A tryptophan lies at the heart of this site on the DUF4254 domain-containing protein from Nocardia, its broad ring flanked by a leucine and arginines. Facing it is a helical minibinder of 92 residues. Every structure and outcome here comes from computation, so better and worse describe predictions, with no affinity measured.

Target sequence: MIAIGPTADLPSKYQLLHACRGSVPAGHPLLDGAHRLAVLHARRWSSDRDGVDVVDQARTLLIAELDRWVTGRFPPAHGAASIHTETLGAVIDRLAYYTAAAEAAPNAAELRCLWRKLGELAVAYSDLAAEVRRGVRRLPGCS

Starting binder: LPELIRRLFAPLNAEEAERVAALLGERLIEAMYARLQALRADPNATQADINAVWDYALELFDLIEDLVDEKIDAAGGGRRARRRWRRRWYQR

Folding the sequences together gives this model.
């Protein structure tokens, strides 16, 4: 399977934030996934209990799909132990959640709070993406 | 508006730029919310109108971040200094 669009690099935080709100065809799996997750979160707000379960199952599958893509393109370095940091798919899901929540903000103060959370998550995404890229470049060893 | 923001930042040093960014960011969020509320009350407004407000806000925040980054770089800072100010910027 050949990636379409970008060179299979990881998108920037700005690209992800735009994708959460945009309808522009992304061509990148993570950008398409971010948009689809944001749509799912928005749909969740208007759903009854049965609809919420369906949406949450779809989100779980999509997060796993994004993480499989990441692992396929940026396999973990040798000896990379599982740590308690979220996966890229999980961070993108949270970016999508807070984007949808910010649309529903009831006042400017709540919007400001949600915007700060988006900013914090965007920094976390950038940090994790840098670590994922480093895992492809070198085997972890002694410092 | 982007050109006015560039002119506002042009004479500033890095410390001034960070302070102006914090104040401008608060004002932009307030303006963004007011615009979104007006669109929600407008029966002719579309989802595309709402998305355009979001995209413009993101563009302006990106511009502010770039301008502060430039001032930090001009003062001799590097990637670590830019990262530190961005943490402060988003923690507010």
């Amino acid at each position: 399977m050949i990636a379409i669009g970008p060179t299979a690099d990881l998108p920037s935080k700005y690209q992800l934030l735009h994708a959460c709100r945009g309808s522009v065809p992304a061509g990148h799996p993570l950008l398409d996934g971010a948009h689809r997750l944001a749509v799912l979160h928005a749909r969740r707000w208007s759903s009854d209990r049965d609809g919420v379960d369906v949406v949450d199952q779809a989100r779980t599958l999509l997060i796993a799909e994004l993480d499989r893509w990441v692992t396929g393109r940026f396999p973990p370095a040798h000896g990379a132990a599982s740590i308690h940091t979220e996966t890229l798919g999980a961070v993108i899901d949270r970016l999508a959640y807070y984007t949808a929540a910010a649309e529903a903000a009831p006042n400017a103060a709540e919007l400001r709070c949600l915007w700060r959370k988006l900013g914090e998550l965007a920094v976390a995404y950038s940090d994790l993406a840098a670590e994922v890229r480093r895992g492809v470049r070198r085997l972890p060893g002694c410092s | 508006l982007p050109e006015l923001i560039r002119r506002l930042f042009a004479p500033l040093n890095a410390e001034e730029a960070e302070r102006v960014a914090a104040l401008l960011g608060e004002r932009l969020i307030e303006a963004m919310y007011a615009r979104l509320q007006a669109l929600r009350a407008d029966p002719n407004a579309t989802q595309a109108d709402i998305n355009a407000v979001w995209d413009y806000a993101l563009e302006l925040f990106d511009l502010i971040e770039d301008l502060v980054d430039e001032k930090i770089d001009a003062a001799g800072g590097g990637r670590r200094a830019r990262r530190r100010w961005r943490r402060r910027w988003y923690q507010r």

That tryptophan is the target's Trp115, and the binder's second and third helices meet over it. Each mutant is compared with the parent sequence, meaning the best design so far. All substitutions are in the binder.

## Position 83

In helix 4, the binder's Arg83 forms a salt bridge with the target's Asp127. If p.Arg83Ser were adopted, would it be worth keeping?

Not especially; predicted binding barely changes, and the parent stays. Serine makes no lasting target contact, which suggests that the bridge contributes little.

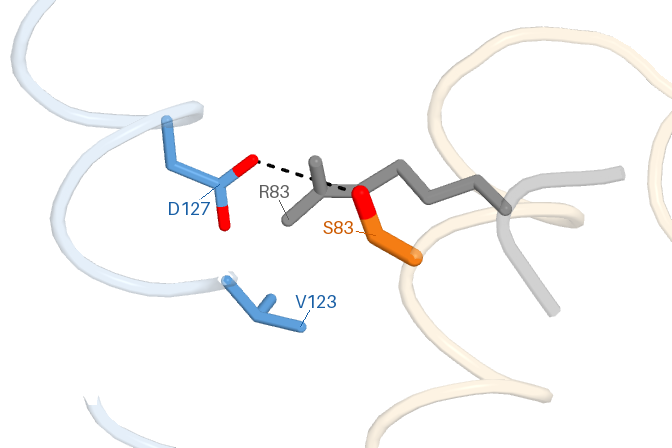
The p.Arg83Ser substitution near target Val123 and Asp127, with the old side chain gray, the new one orange and target residues blue. In every panel, a dashed line is a polar contact in that particular model; some don't hold up in repeat predictions, and the text doesn't count them.

## Position 91

Gln91, in the same helix, rests against the target's Glu120. Can you tell whether p.Gln91Asp gains or loses affinity?

Neither; predicted affinity is about the same, so we keep glutamine. Asp91 makes a backbone hydrogen bond to the target's Arg116 but brings negative charge near Glu120. The effects may cancel.

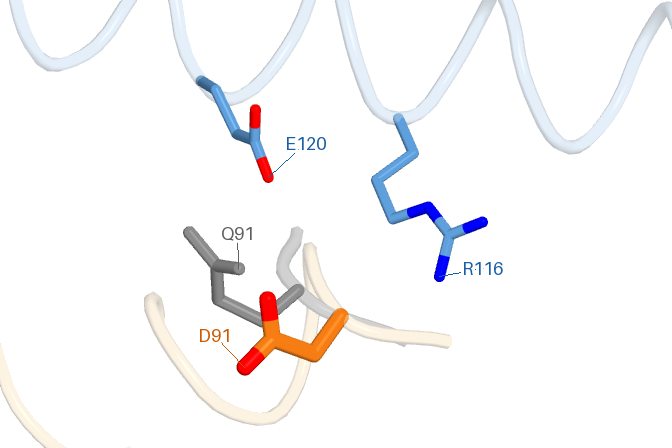
The p.Gln91Asp substitution beside target Arg116 and Glu120.

## Position 90

Next door, Tyr90 lies over the target's Gly119. Which direction does binding move with p.Tyr90Leu?

Nowhere; the prediction stays flat and tyrosine remains. Leucine covers Gly119 and Glu120, and its backbone hydrogen-bonds to the target's Arg116. An aromatic ring seems optional here.

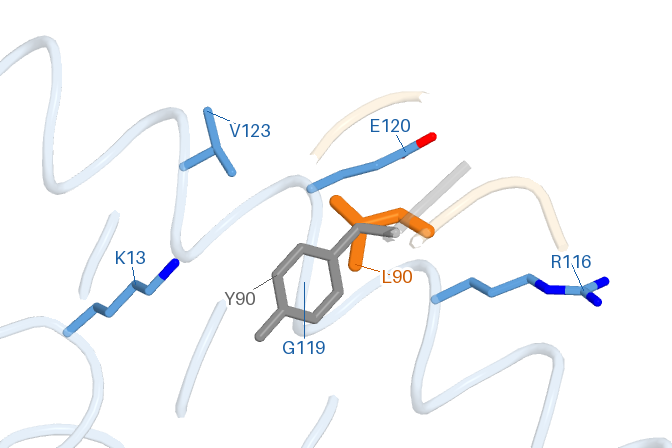
The p.Tyr90Leu substitution with target Lys13, Arg116, Gly119, Glu120 and Val123.

## Position 47

Gln47, in helix 3, hydrogen-bonds to the target's Glu103. Does p.Gln47Tyr bring about stronger binding?

No; predicted binding roughly matches the parent, which we retain. Tyrosine leans on the target's Arg21 and hydrogen-bonds to its backbone, while the binder's Tyr90 picks up target Val123. This looks like an even exchange.

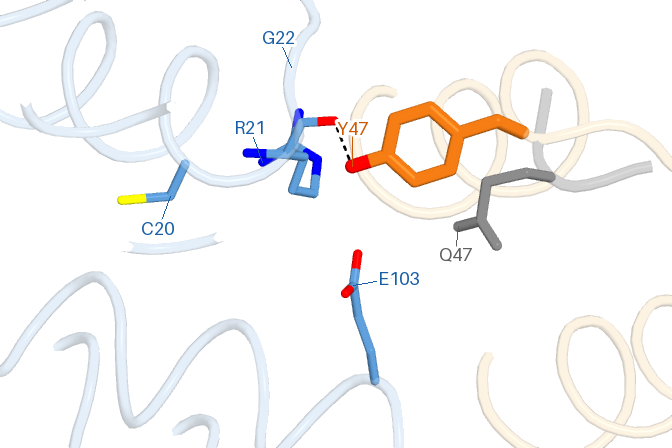
The p.Gln47Tyr substitution near target Arg21 and Glu103.

## Positions 30 and 89

Glu30, in helix 2, only grazes the target's Ala108 and Arg112, and Trp89, in helix 4, has no regular partner on the target. Do p.Glu30Asp and p.Trp89Phe make this a weaker binder?

No, a stronger one by prediction, and this mutant becomes the parent sequence. Asp30 forms a salt bridge with Arg112, while Phe89 stays out of contact. The shorter acid may position its charge better, though we cannot separate the two substitutions.

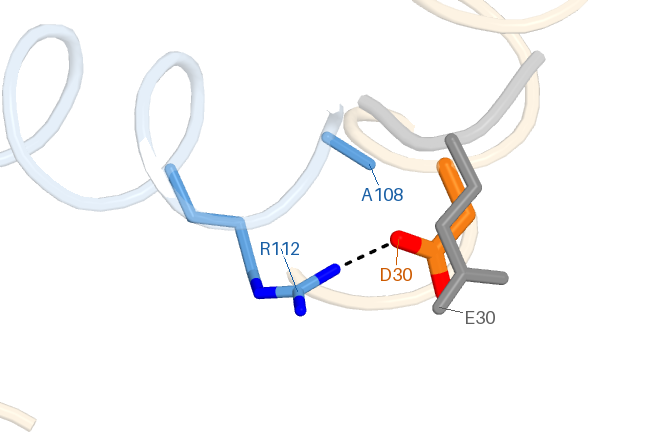
The p.Glu30Asp substitution beside target Ala108 and Arg112.

## Position 92

In this parent, the terminal Arg92 makes no consistent contact with the target. Would p.Arg92Gln be worth adopting?

Not really; modelled binding hardly moves, and arginine stays. Glutamine settles against the target's Arg116, but the binder's Asp55 loses its hydrogen bond to Ser23 and its Leu58 loses touch with His18. Any gain at the tail may be offset.

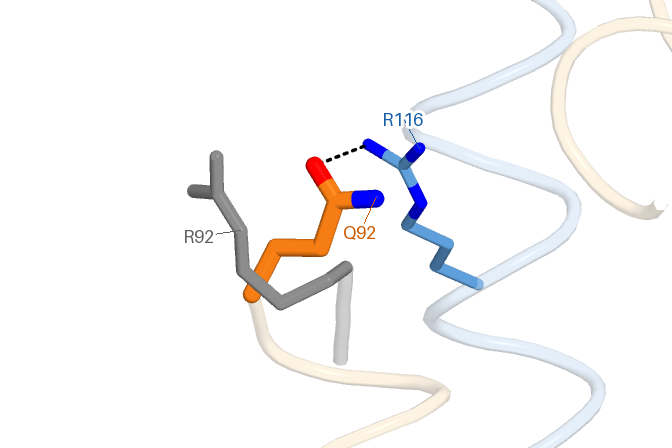
The p.Arg92Gln substitution beside target Arg116.

## Position 36

Leu36, in helix 2, just brushes the target's Leu111. Would you say p.Leu36Ala gains or loses affinity?

It gains predicted affinity and is carried forward. Alanine has no stable target contact, yet the binder's Glu26 now meets Arg112 and its Glu65 meets Tyr14. Removing bulk may let the helices seat better, an indirect effect.

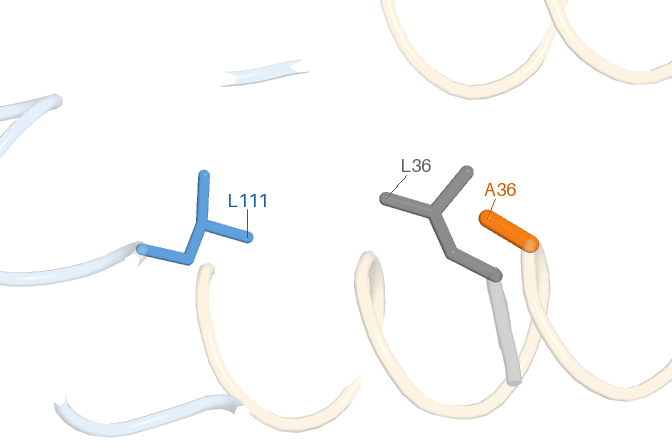
The p.Leu36Ala substitution near target Leu111.

## Position 61

Phe61, in helix 3, presses against the target's Trp115. Which way does binding go with p.Phe61Glu?

Downward, in the prediction, so the parent stands. Glutamate still touches Trp115 and adds a hydrogen bond to it, but the binder's Asp62 loses its backbone hydrogen bond to target Tyr14, and Glu65 no longer lies against that ring. With these neighbours, the new bond apparently cannot repay the lost packing.

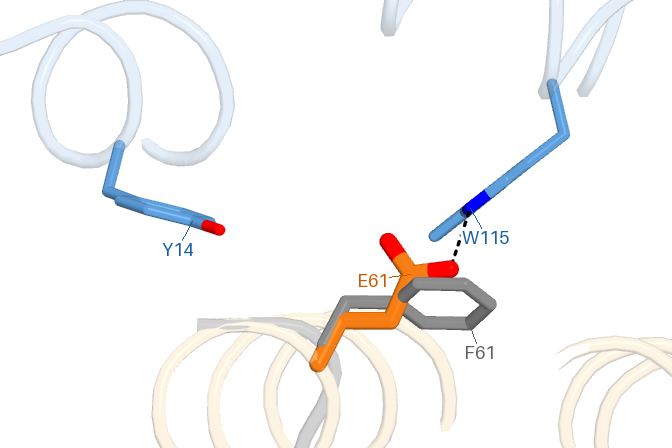
The p.Phe61Glu substitution with target Tyr14 and Trp115.

## Positions 30, 59, 61 and 65

On the target, Arg112 pairs with the binder's Asp30, His18 is skimmed by Glu59, and Trp115 supports Phe61. The binder's Glu65 forms a salt bridge with Lys13 and both touches and hydrogen-bonds to Tyr14. Do p.Asp30Glu, p.Glu59Pro, p.Phe61His and p.Glu65Ala together strengthen binding?

No, predicted binding weakens greatly, and the mutant is dropped. No reliable complex emerges, so we have no new contacts to read. Proline may distort helix 3, and alanine cannot pair with Lys13, but no single cause is isolated.

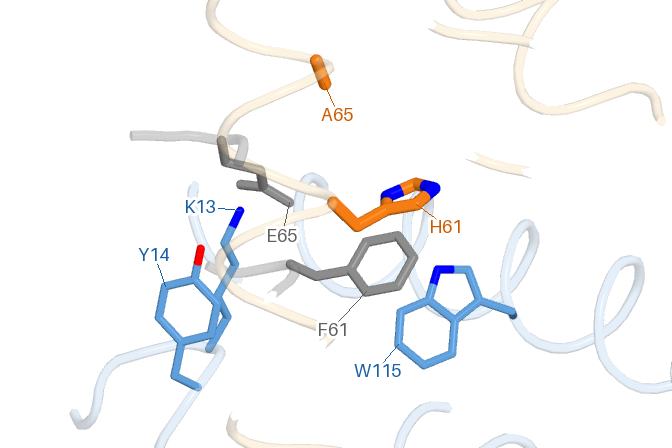
The p.Phe61His and p.Glu65Ala substitutions with target Lys13, Tyr14 and Trp115.

## Positions 29, 54, 55 and 65

Ile29, in helix 2, contacts the target's Leu111, Arg112 and Trp115. In helix 3, Trp54 spans target Arg21, Ala102, Glu103, Leu111 and Trp115; Asp55 hydrogen-bonds to His18 and Ser23; and Glu65 holds Lys13 and Tyr14. Do p.Ile29Asp, p.Trp54Glu, p.Asp55Val and p.Glu65Ile make a weaker binder?

Yes, far weaker by prediction, and we keep the parent. The binder's placement becomes uncertain. Adding charge to the greasy centre while stripping polar partners from its rim is plausibly too much, though we cannot blame any one substitution.

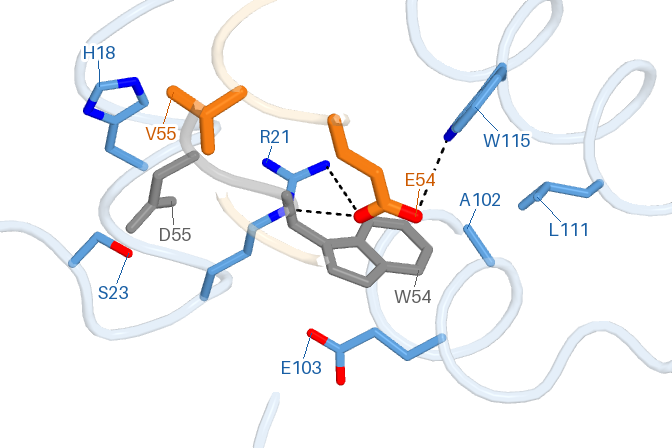
The p.Trp54Glu and p.Asp55Val substitutions among target His18, Arg21, Ser23, Leu111 and Trp115.

## Positions 9 and 55

Phe9, in helix 1, has no steady hold on the target, whereas Asp55 touches its His18 and hydrogen-bonds to His18 and Ser23. If we adopted p.Phe9Met and p.Asp55Arg, would they be worth keeping?

No, predicted binding declines, and both are discarded. Met9 remains out of contact. Arg55 touches His18 without the hydrogen bonds, and the binder's Asp62 loses its backbone bond to Tyr14. A positive charge probably suits the neighbourhood of target Arg21 poorly, although Met9 could affect the fold.

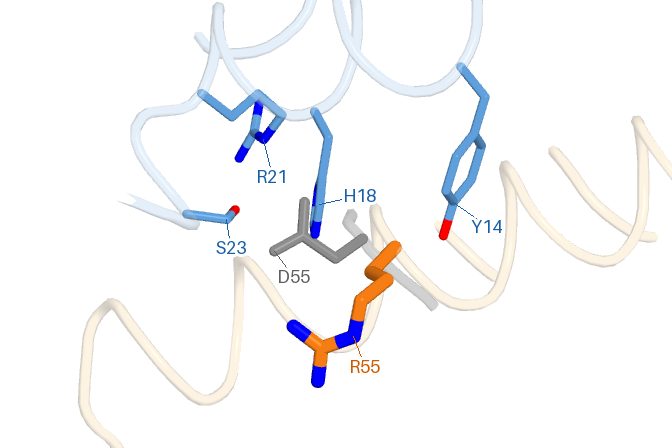
The p.Asp55Arg substitution with target Tyr14, His18, Arg21 and Ser23.

## Positions 33 and 61

Tyr33, in helix 2, nestles against the target's Pro106, Asn107, Ala108 and Leu111, hydrogen-bonding to the backbone of Pro106 and Asn107. Phe61 sits on Trp115. Can you tell whether p.Tyr33Phe with p.Phe61Ile gains or loses affinity?

It loses a great deal of predicted affinity and is set aside. Both new residues keep their packing partners, but Phe33 lacks the hydroxyl for those hydrogen bonds. Helix 3 also loses hydrogen bonds to target Tyr14 and some contact with His18. The hydroxyl may anchor this arrangement, but Ile61 could share responsibility.

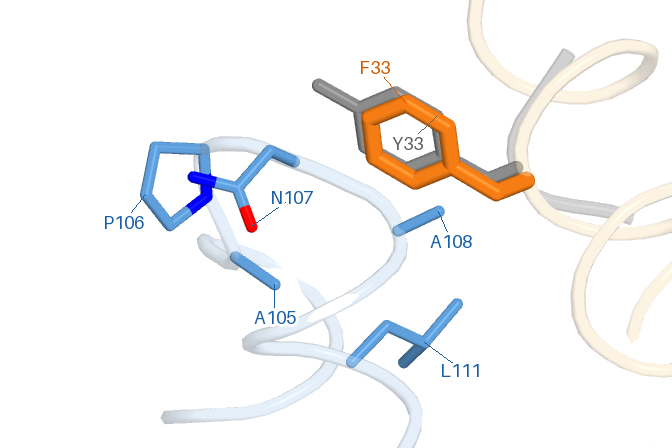
The p.Tyr33Phe substitution against target Pro106, Asn107, Ala108 and Leu111.

## Position 33

Consider Tyr33 alone, with its ring on the target's Leu111 and its hydrogen bonds to the neighbouring loop. Which direction does binding move with p.Tyr33Glu?

Sharply downward, as modelled, so the parent remains. The mutant finds no dependable placement. A carboxylate is probably ill suited to nonpolar side chains and backbone carbonyls, since it pays to shed water and has no hydrogen to donate.

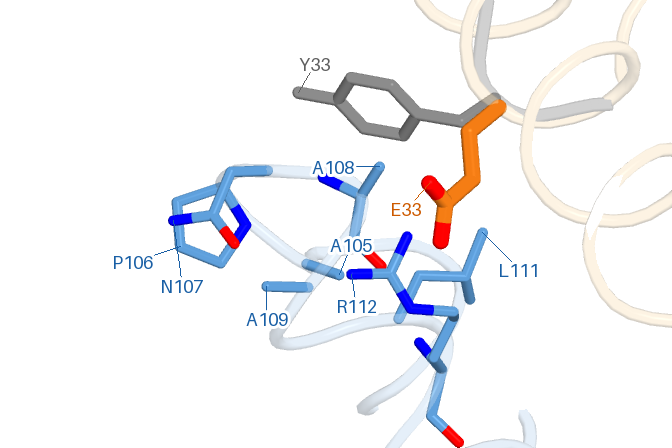
The p.Tyr33Glu variant overlaid on the parent's pose, near target Pro106, Asn107, Ala108 and Leu111.

## Positions 33, 34, 61 and 62

Tyr33 holds that same loop, and Ala34 has no regular target contact. Phe61 lies on the target's Trp115, while Asp62 touches Tyr14 and makes a backbone hydrogen bond to it. Do p.Tyr33Leu, p.Ala34Asp, p.Phe61Glu and p.Asp62Glu bring about stronger binding?

Yes, stronger binding is predicted, and we have a new parent sequence. The binder shifts. Leu33 lies against the target's Leu111, Arg112 and Trp115, and Asp34 forms a salt bridge with Arg112. Glu61 touches and hydrogen-bonds to Trp115, and Glu62 preserves the Tyr14 contacts.

Elsewhere, the binder's Asp30 now pairs with Arg116 and its Gln37 hydrogen-bonds to the Ala105 backbone. Its Glu26 and Ile29 leave Arg112, and Ile29 also leaves Leu111. Notice that p.Phe61Glu lowered the prediction by itself. The new seating may accommodate it and make the tyrosine hydroxyl unnecessary, but credit belongs to the set.

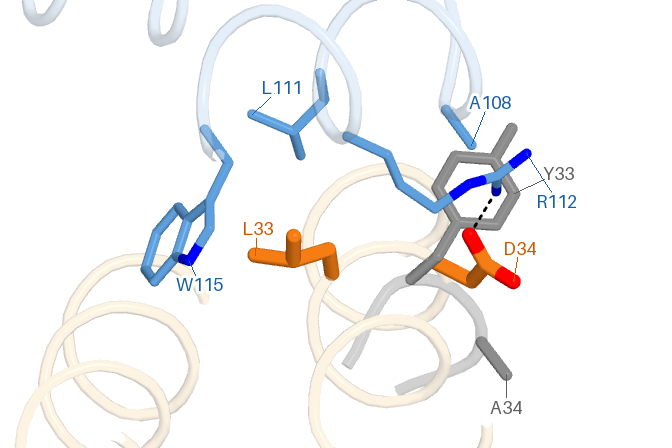
The p.Tyr33Leu and p.Ala34Asp substitutions near target Ala108, Leu111, Arg112 and Trp115, with the old binder overlaid on the new pose.

## Positions 37 and 59

Besides bonding to Ala105, Gln37 in helix 2 touches the target's Asn107 and Ala108. Glu59, in helix 3, now has no persistent target contact. Do p.Gln37Ile and p.Glu59Asp weaken the binder?

No, they strengthen it in the prediction, and both are kept. Ile37 gives up the hydrogen bond but extends its packing to Leu111. Asp59 hydrogen-bonds to the target's His18, although the binder's Glu62 loses its backbone bond to Tyr14. Better nonpolar cover, the histidine bond, or both could explain the gain.

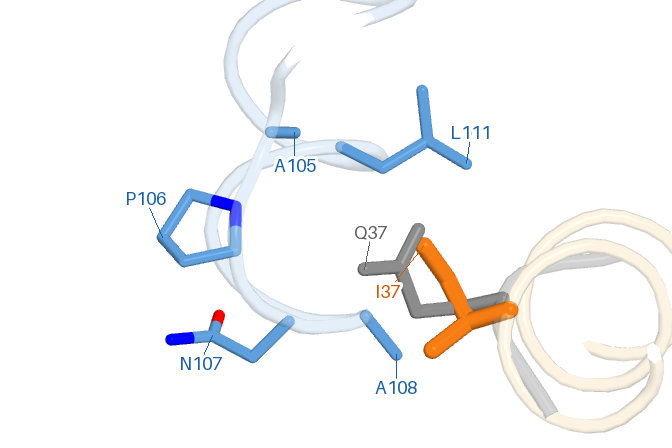
The p.Gln37Ile substitution with target Ala105, Asn107, Ala108 and Leu111.

## Positions 54 and 90

Trp54 still stretches from the target's Arg21 to Trp115, across Ala102, Glu103 and Leu111. Tyr90 hydrogen-bonds to target Tyr14 and covers Gly119 and Val123. Would p.Trp54Glu and p.Tyr90Ala be worth adopting?

Not especially; predicted binding is much the same, and the parent stays. Glu54 still touches Arg21 and Trp115 and forms a salt bridge with Arg21, while Ala90 meets Gly119 and Glu120. The binder's Arg40 gains contacts with Ala102 and Glu103, and its Asn51 now bonds to Arg21 through its backbone. Polar gains may balance the lost aromatic surface.

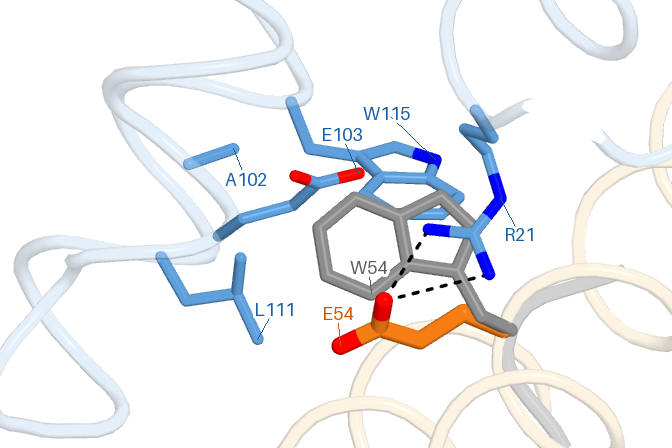
The p.Trp54Glu substitution among target Arg21, Ala102, Glu103, Leu111 and Trp115.

## What the target favors

The best design is the parent that acquired p.Gln37Ile and p.Glu59Asp. It also carries p.Glu30Asp, p.Tyr33Leu, p.Ala34Asp, p.Leu36Ala, p.Phe61Glu, p.Asp62Glu and p.Trp89Phe. Its predicted binding is far better than the starting binder's, with a confidently modelled interface.

Final binder: LPELIRRLFAPLNAEEAERVAALLGERLIDAMLDRAIALRADPNATQADINAVWDYALDLEELIEDLVDEKIDAAGGGRRARRRWRRRFYQR

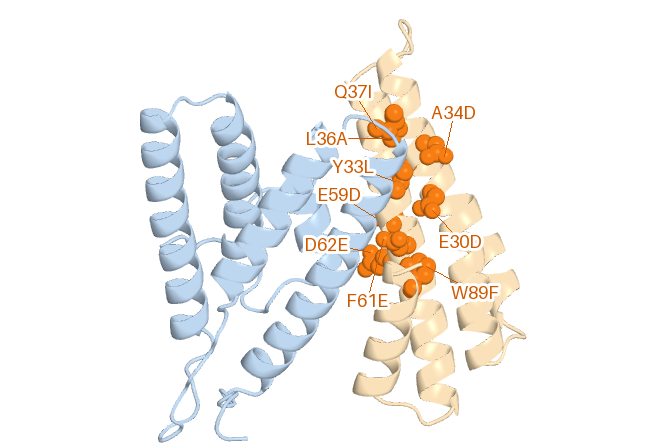
The whole final complex, with the target pale blue, the binder pale orange and side chains that differ from the start as orange spheres.

The predictions favor nonpolar cover over the target's Leu111 and Trp115, supplied by binder Ile29, Leu33, Ile37, Trp54, Ala57 and Leu58, with a small residue at 36. Around it they favor acids: Asp30 and Asp34 for target Arg116 and Arg112, Asp55 and Asp59 for Arg21, Ser23 and His18, and Glu62 and Glu65 for Tyr14 and Lys13. Glu61 suits Trp115 only in the shifted arrangement, as far as these mutants show.

Binder positions 47, 83 and 90 to 92 appear tolerant, and even Trp54 can give way to glutamate alongside Ala90. The predictions argue against glutamate at 33 and, less certainly because other substitutions came along, against aspartate at 29, arginine at 55, proline at 59 and losing the acid at 65.